Side-chain replacements in a nanobody against a serine/threonine protein phosphatase

The target is a serine/threonine protein phosphatase from Actinomycetes.

Target sequence: MASRFEHRRPEDNEHVGYIELNDDGLFVPFNLLQQPTGEPMELDEAEELLNAAGLKNLAEEWILTNEDGSTTRVRIQEVTRESVVVALALDSETVAKALDLTKSIELQLPTDRLQPST

Starting nanobody, numbered sequentially along the chain: QVQLVESGGALVQPGGSLRLSCAASGFTFGKSSDRWYRQAPGKEREWVAGINPTGGGTSYEDSVEGRFTISRDDARNTVYLQMNSLKPEDTAVYYCTKIYYNDERYIIRFYWGQGTQVTVSS

In silico complex, binder last:
């Protein structure tokens, strides 16, 4: 029976991800988007992985897969336990061509439509 | 609404120094995780430096460690990047990001600045 719990970094109590105990008695680390970030491992290893990563990767650019299969570069604006809000990853040239500079998209978590750009 | 404004970018000769500032305007509550990123022409944005909400945990990308220092003035709600021994490869638009966690609503919000240009050229 799987059990997933919030993990907070001891240094600053920042919510940096989740850890799930699997049926084999090992622990799987998850980011705040509920995506796995490692293979099953020992609890201390999963904790160290999440503590070291923190929220750094969430502050990068992400790739959104649109319903037609095309992709859009986005940045994360807001994350809750159940949802993520993203917006276009704009530069000055892209902003000049886009009329809707505040457009954002809310997705329910978990989602397979968001992947890191790298 | 929180808005971030970077400043301090300039044209400087190799070996020079600059201090960038990133000031939050609007209401902000609690402490934030603050980060500096940069993006050179034709390249992907890359992380440069970060500071934890407590102010004691700082980290740097390898190529800037020892030359750049991130710091924060909580009273002014401002994060700084002191850049010393600047090299042409440090030329980029520098962006700051502030990440806030709202414990009562379990919401994590990300704010990005518009960037400030740093040019290192002889």
């Amino acid at each position: 029976m799987a059990s997933r719990f919030e993990h907070r970094r001891p240094e600053d109590n920042e919510h940096v991800g989740y850890i799930e105990l699997n049926d084999d008695g090992l622990f799987v680390p998850f980011n705040l988007l509920q995506q796995p970030t490692g293979e099953p491992m020992e609890l201390d290893e999963a904790e160290e992985l999440l503590n070291a990563a923190g929220l750094k990767n969430l502050a990068e650019e992400w790739i959104l897969t649109n319903e037609d299969g095309s992709t859009t570069r986005v940045r994360i604006q807001e994350v809750t336990r159940e949802s993520v809000v993203v917006a276009l990853a704009l530069d000055s040239e892209t902003v000049a061509k886009a009329l809707d500079l505040t457009k954002s998209i809310e997705l329910q978590l978990p989602t397979d439509r968001l992947q890191p750009s790298t | 609404q929180v808005q971030l404004v970077e400043s301090g970018g300039a044209l400087v000769q190799p070996g020079g120094s600059l201090r960038l500032s990133c000031a939050a305007s609007g209401f902000t509550f609690g402490k934030s995780s603050d980060r500096w990123y940069r993006q050179a022409p034709g390249k992907e944005r890359e992380w440069v430096a970060g500071i934890n909400p407590t102010g004691g945990g700082t980290s740097y990308e390898d190529s800037v460690e020892g030359r750049f220092t991130i710091s924060r003035d909580d009273a002014r709600n401002t994060v700084y990047l002191q850049m010393n021994s600047l090299k042409p490869e440090d030329t980029a638009v520098y962006y700051c990001t502030k990440i806030y966690y709202n414990d009562e609503r379990y919401i994590i919000r990300f704010y990005w600045g518009q960037g400030t240009q740093v040019t290192v050229s002889s």

All structures and binding effects here are computed predictions, with no experimental measurement behind them.

The first mutant changes the binder by N to R at position 52, in CDR2, and Y to L at position 101, in CDR3. N52 hydrogen-bonds to target E11, while Y101 hydrogen-bonds to target R8 and lies against R8 and H15. The pair is predicted to bind far worse than the start. It cannot be placed reliably on the target; the loss of either hydrogen bond may contribute.

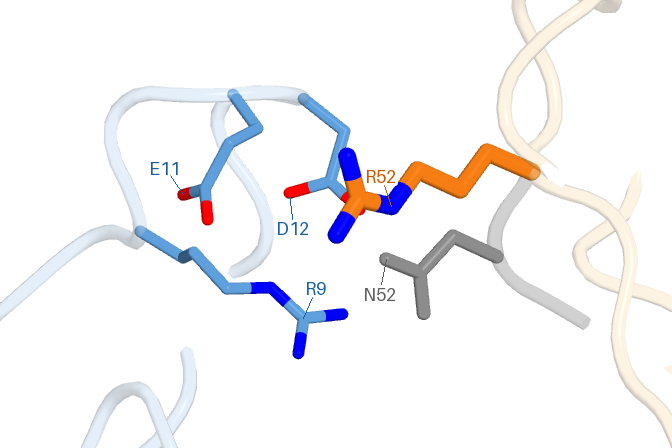
N to R at position 52 near target R9, E11 and D12, with the old side chain gray, the new one orange and target residues blue. Throughout, dashed lines are the polar contacts of just the one model drawn; the discussion ignores those that don't recur across predictions.

In CDR1, S to N at position 33 replaces a serine that hydrogen-bonds to target E14. The replacement is predicted to be neutral. Asparagine keeps the bond, but the binder shifts, gaining contacts with target H15, L32 and E78 and losing others with D12 and L55. These changes may cancel.

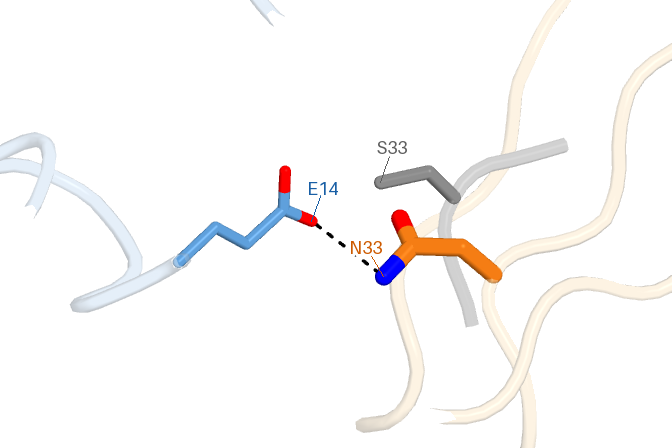
S to N at position 33, with target E14.

The next mutant combines I to V at position 99 with Y to E at position 106, CDR3 sites that touch target L55 and R81 respectively. It comes out level in the prediction. The shorter valine only grazes L55 and the glutamate sits near the like charge of target E6, perhaps offset by a new contact between binder E44 and target T118.

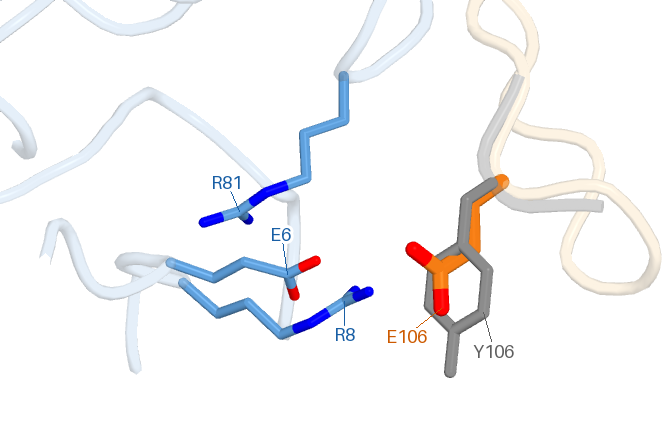
Y to E at position 106, with target E6, R8 and R81.

On its own, Y to D at position 106 removes the ring resting on target R81. Predicted binding is about the same, so the start remains the running best. The aspartate also lands near target E6, where another negative charge probably offers little.

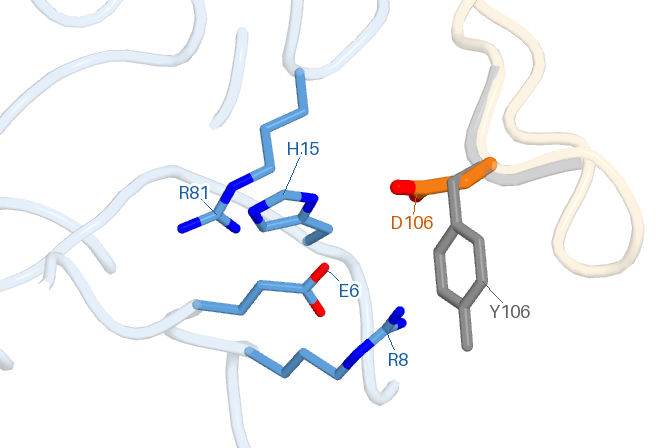
Y to D at position 106, with target E6, R8, H15 and R81.

Further along CDR3 come I to Y at position 108 and F to V at position 110. I108 touches target L32, and F110 touches target L58, A59, I76 and Q77; their backbones pair with the target strand at V79 and Q77. This mutant comes out ahead in the prediction and becomes the running best.

Both backbone bonds survive. Tyrosine reaches target H15, L55 and L58 as well as L32, and hydrogen-bonds to the H15 backbone. Valine gives up target A59, which binder T97 now touches. Fuller coverage of the leucine patch plausibly explains the gain, though the two replacements are not separated.

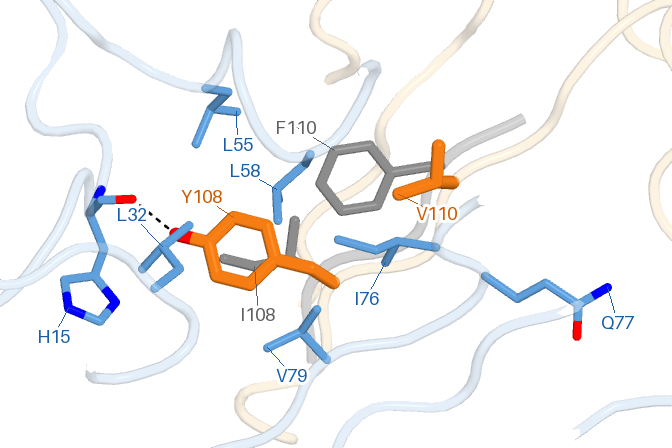
I to Y at position 108 and F to V at position 110, with target H15, L32, L55, L58, I76, Q77 and V79.

I to L at position 99 is then paired with R to G at position 109. I99 lies against target L55 and L58, and R109 forms a salt bridge with target E78. Together they are predicted to be strongly deleterious, and no dependable pose emerges. Glycine may loosen the segment that pairs with the target strand, or leucine may fit poorly.

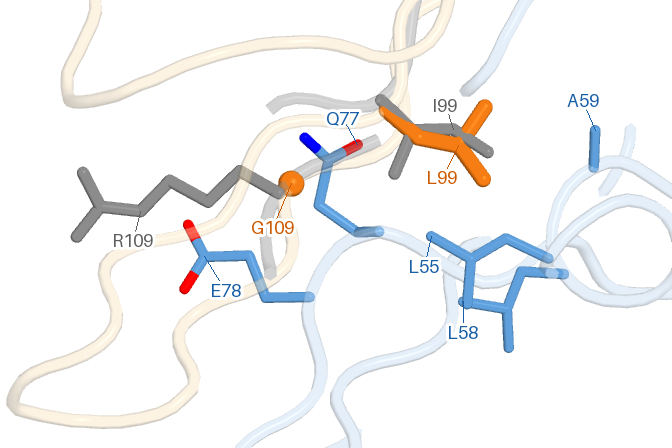
I to L at position 99 and R to G at position 109, with target L55, L58, A59, Q77 and E78.

Another mutant carries Y to P at position 106 and R to P at position 109. In the running best, Y106 touches target E6, T80 and R81 and hydrogen-bonds to H15, while R109 pairs with target E78. The mutant falls far behind in the prediction. Its placement is uncertain, possibly because the prolines distort CDR3.

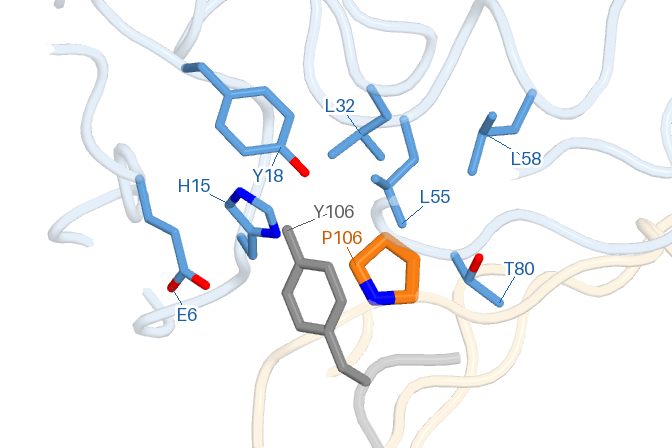
Y to P at position 106, overlaid on the earlier design's pose, with target E6, H15, Y18, L32, L55, L58 and T80.

Taken alone, R to P at position 109 removes the salt bridge to target E78. It is predicted to be very harmful, again without a reliable pose. Proline restricts backbone angles and lacks an amide hydrogen, so it probably suits poorly a site between two strand-pairing residues.

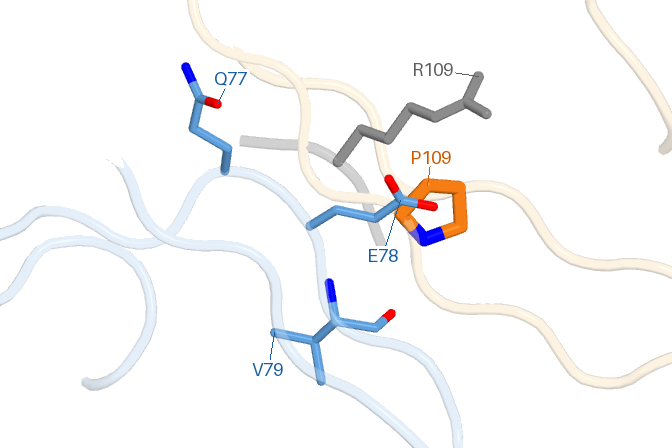
R to P at position 109, with target Q77, E78 and V79.

Y to N at position 108 replaces the ring that covers target H15, L32, L55 and L58. The mutant is predicted to bind far worse and has no well-defined position on the target. A small polar side chain presumably cannot cover this largely hydrophobic patch.

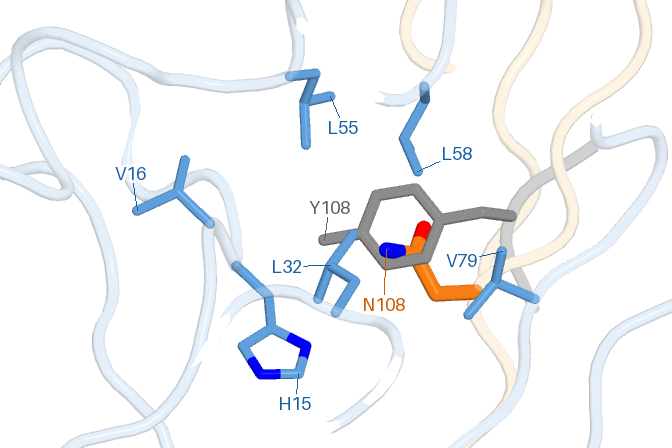
Y to N at position 108, with target H15, V16, L32, L55, L58 and V79.

Next, Y to S at position 101 accompanies R to P at position 109. Y101 now only brushes target R8 and H15, whereas R109 holds target E78. The combination comes out far behind in the prediction, with no trustworthy pose. Proline does this alone, so little can be learned about the serine.

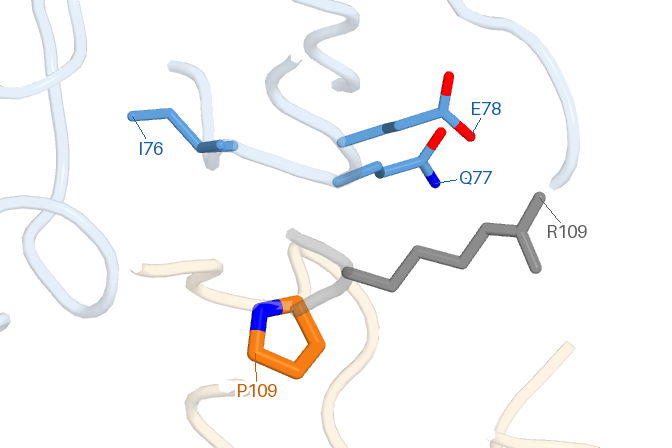
R to P at position 109, overlaid on the earlier design's pose, with target I76, Q77 and E78.

D to Y at position 103 and Y to K at position 108 replace a salt-bridge partner of target R8 and the ring on the leucine patch. The predicted effect is strongly deleterious. Y103 makes only glancing contacts, and binder Y106 loses target H15. K108 still spans the patch and pairs with target E14, but this may not repay the lost bridge and the cost of putting a charge beside leucines.

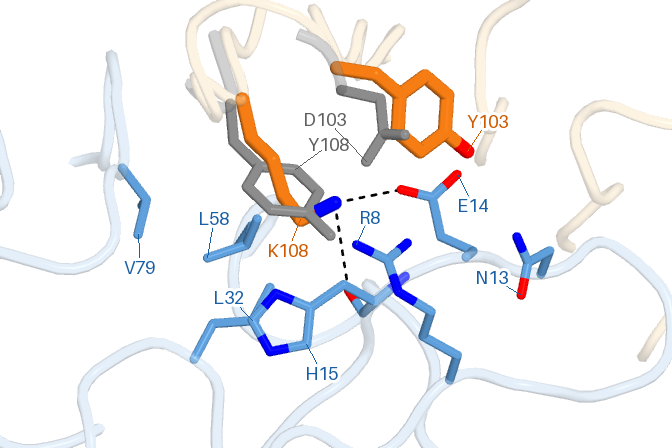
Y to K at position 108 and D to Y at position 103, with target R8, N13, E14, H15, L32, L58 and V79.

Y to D at position 106 returns, now replacing a tyrosine that touches target E6, H15, T80 and R81. It is predicted to be beneficial and joins the running best. This time the aspartate forms a salt bridge with R81. The same replacement was neutral in the starting design, which suggests that the changes at positions 108 and 110 have altered how the loop sits.

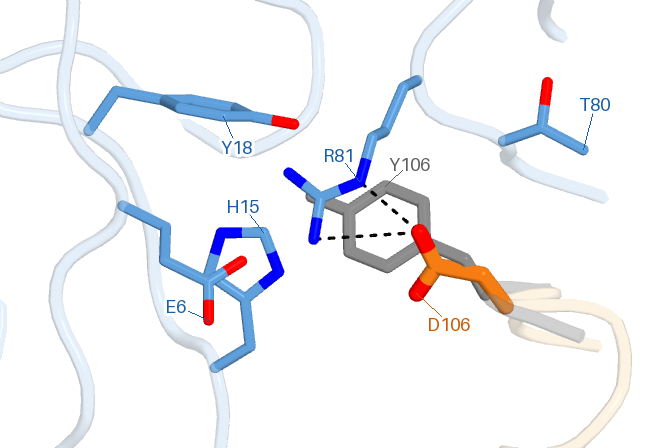
Y to D at position 106, with target E6, H15, Y18, T80 and R81.

In CDR2, P to H at position 53 changes a residue resting against target E14. The mutant is predicted to bind better and is carried forward. Histidine contacts target D12 and hydrogen-bonds to its backbone, which proline's side chain cannot do and which may explain the gain. Meanwhile, binder Y108 gains a hydrogen bond to target E14, and binder N52 loses its bond to target E11.

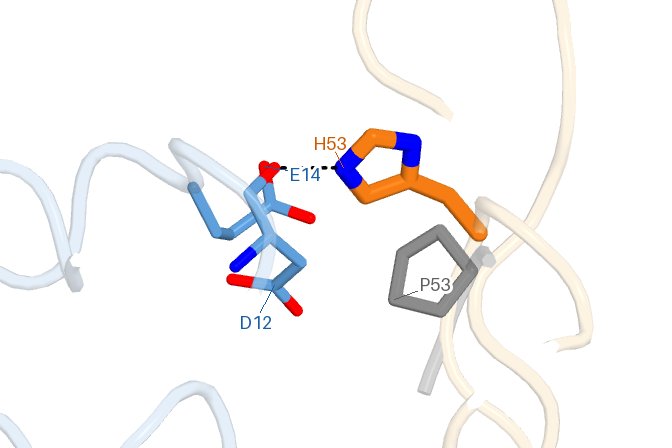
P to H at position 53, with target D12 and E14.

R to T at position 35, in CDR1, comes with R to I at position 109. R35 touches target K56, and R109 bridges to target E78. The prediction puts this mutant ahead, making it the running best.

Both new side chains make only slight contact, but the framework engages: binder Y37 hydrogen-bonds to the backbone of target K56, binder W47 lies against K56, and binder R45 meets target E61. Removing a positive charge beside K56 may help, as may isoleucine's preference for strands. Either way, the E78 salt bridge appears dispensable.

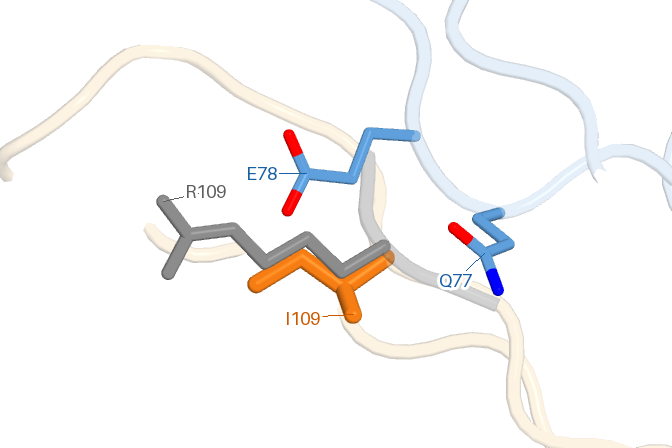
R to I at position 109, with target Q77 and E78.

Y to F at position 108 removes the hydroxyl from a residue that hydrogen-bonds to target E14. The replacement is predicted to be harmless, but is not kept. Phenylalanine still covers the three target leucines, and binder Y101 and D103 regain bonds to target R8. The ring seems to matter more than its hydroxyl.

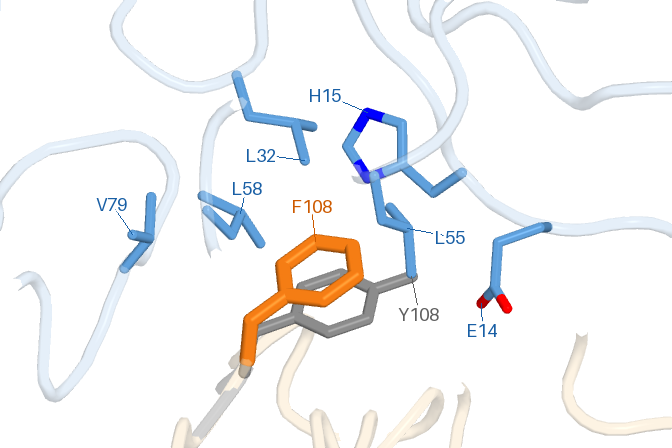
Y to F at position 108, with target E14, H15, L32, L55, L58 and V79.

T to V at position 54 alters a CDR2 contact with target D12. The mutant draws level with the running best in the prediction, and threonine stays. Valine makes the same contact, probably because the two are so similar in shape.

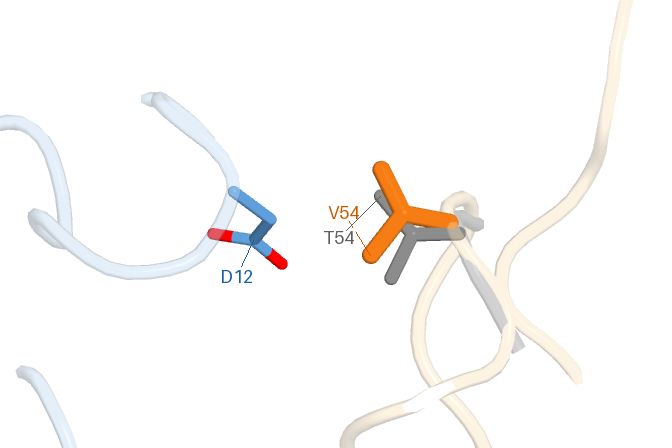
T to V at position 54, with target D12.

R to Q at position 105 is combined with Y to F at position 108. R105 only skims target E78, while Y108 touches target E14 and the leucines. Predicted binding hardly changes, and neither is retained. Glutamine finds no lasting partner and phenylalanine again covers the patch, suggesting that position 105 contributes little.

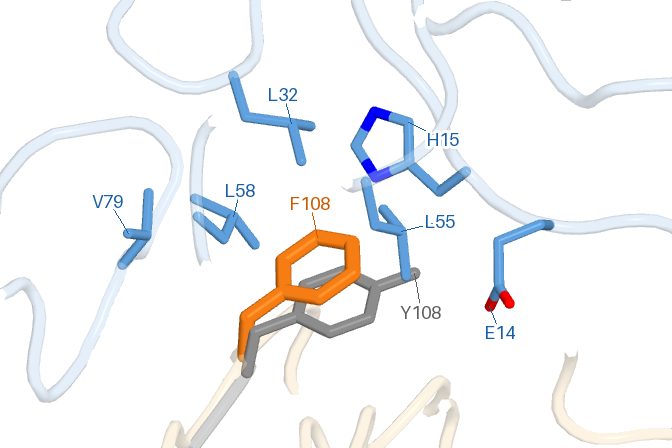
Y to F at position 108, with target E14, H15, L32, L55, L58 and V79.

By itself, Y to K at position 108 exchanges the ring on target E14 and the leucines for a flexible, charged chain. It is predicted to be harmful. Lysine reaches the leucines and forms a salt bridge with E14, but CDR2 loses contacts with target D12 and E14. Lysine may compete with binder H53 for E14 while covering the patch less well than a ring.

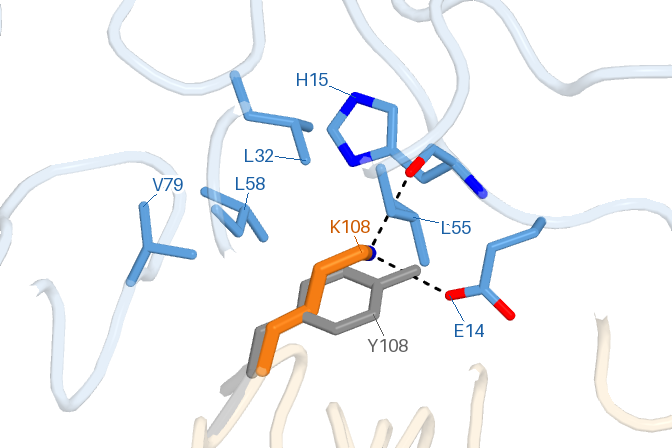
Y to K at position 108, with target E14, H15, L32, L55, L58 and V79.

N to T at position 52 and D to F at position 106 replace a hydrogen-bond partner of target D12 and the salt-bridge partner of target R81. The mutant comes out behind in the prediction. Both new residues scarcely reach the target, so either lost polar interaction could be responsible.

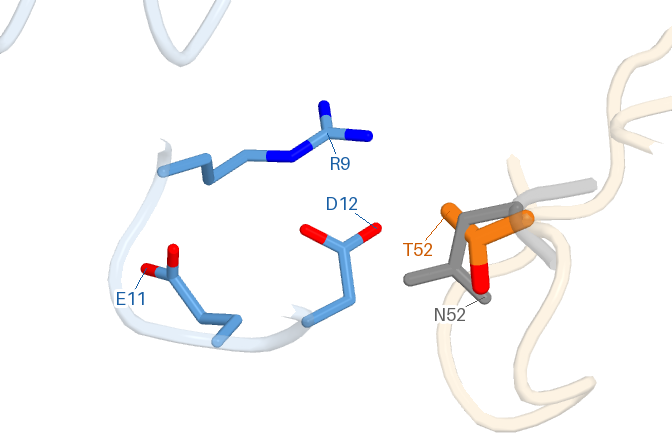
N to T at position 52, with target R9, E11 and D12.

The best design overall carries T35, H53, D106, Y108, I109 and V110. It is predicted to bind far better than the start, and its interface is modelled with confidence.

Final sequence: QVQLVESGGALVQPGGSLRLSCAASGFTFGKSSDTWYRQAPGKEREWVAGINHTGGGTSYEDSVEGRFTISRDDARNTVYLQMNSLKPEDTAVYYCTKIYYNDERDIYIVYWGQGTQVTVSS

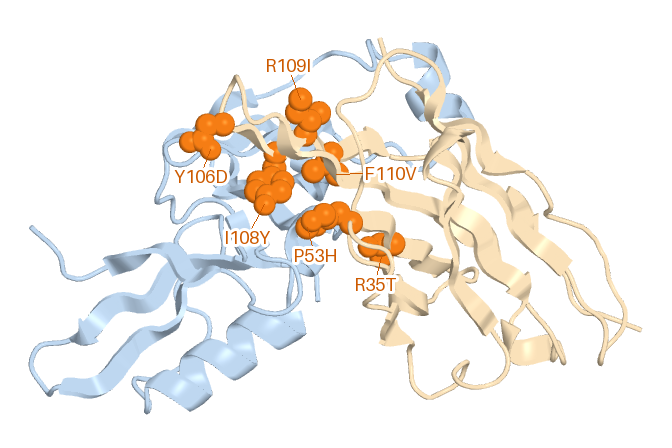
The whole final complex, with the target pale blue, the binder pale orange and the side chains that differ from the start as orange spheres.

Against this target, the predictions favor a CDR3 whose backbone at positions 108 and 110 pairs with target V79 and Q77. Binder position 108 does best with an aromatic ring, tyrosine or phenylalanine, over target L32, L55 and L58, alongside valine at 110. With those in place, aspartate at binder position 106 suits target R81.

Around this core, the predictions favor hydrogen-bonding side chains at binder positions 52 and 53, facing target D12 and E14, and framework Y37, R45, W47 and W112 against the target surface around K56, A59 and E61. Uncharged threonine at binder position 35 and isoleucine at 109 are favored as a pair. The clearest things to avoid are proline at 109 and a small polar or positively charged side chain at 108, even one that gains a salt bridge.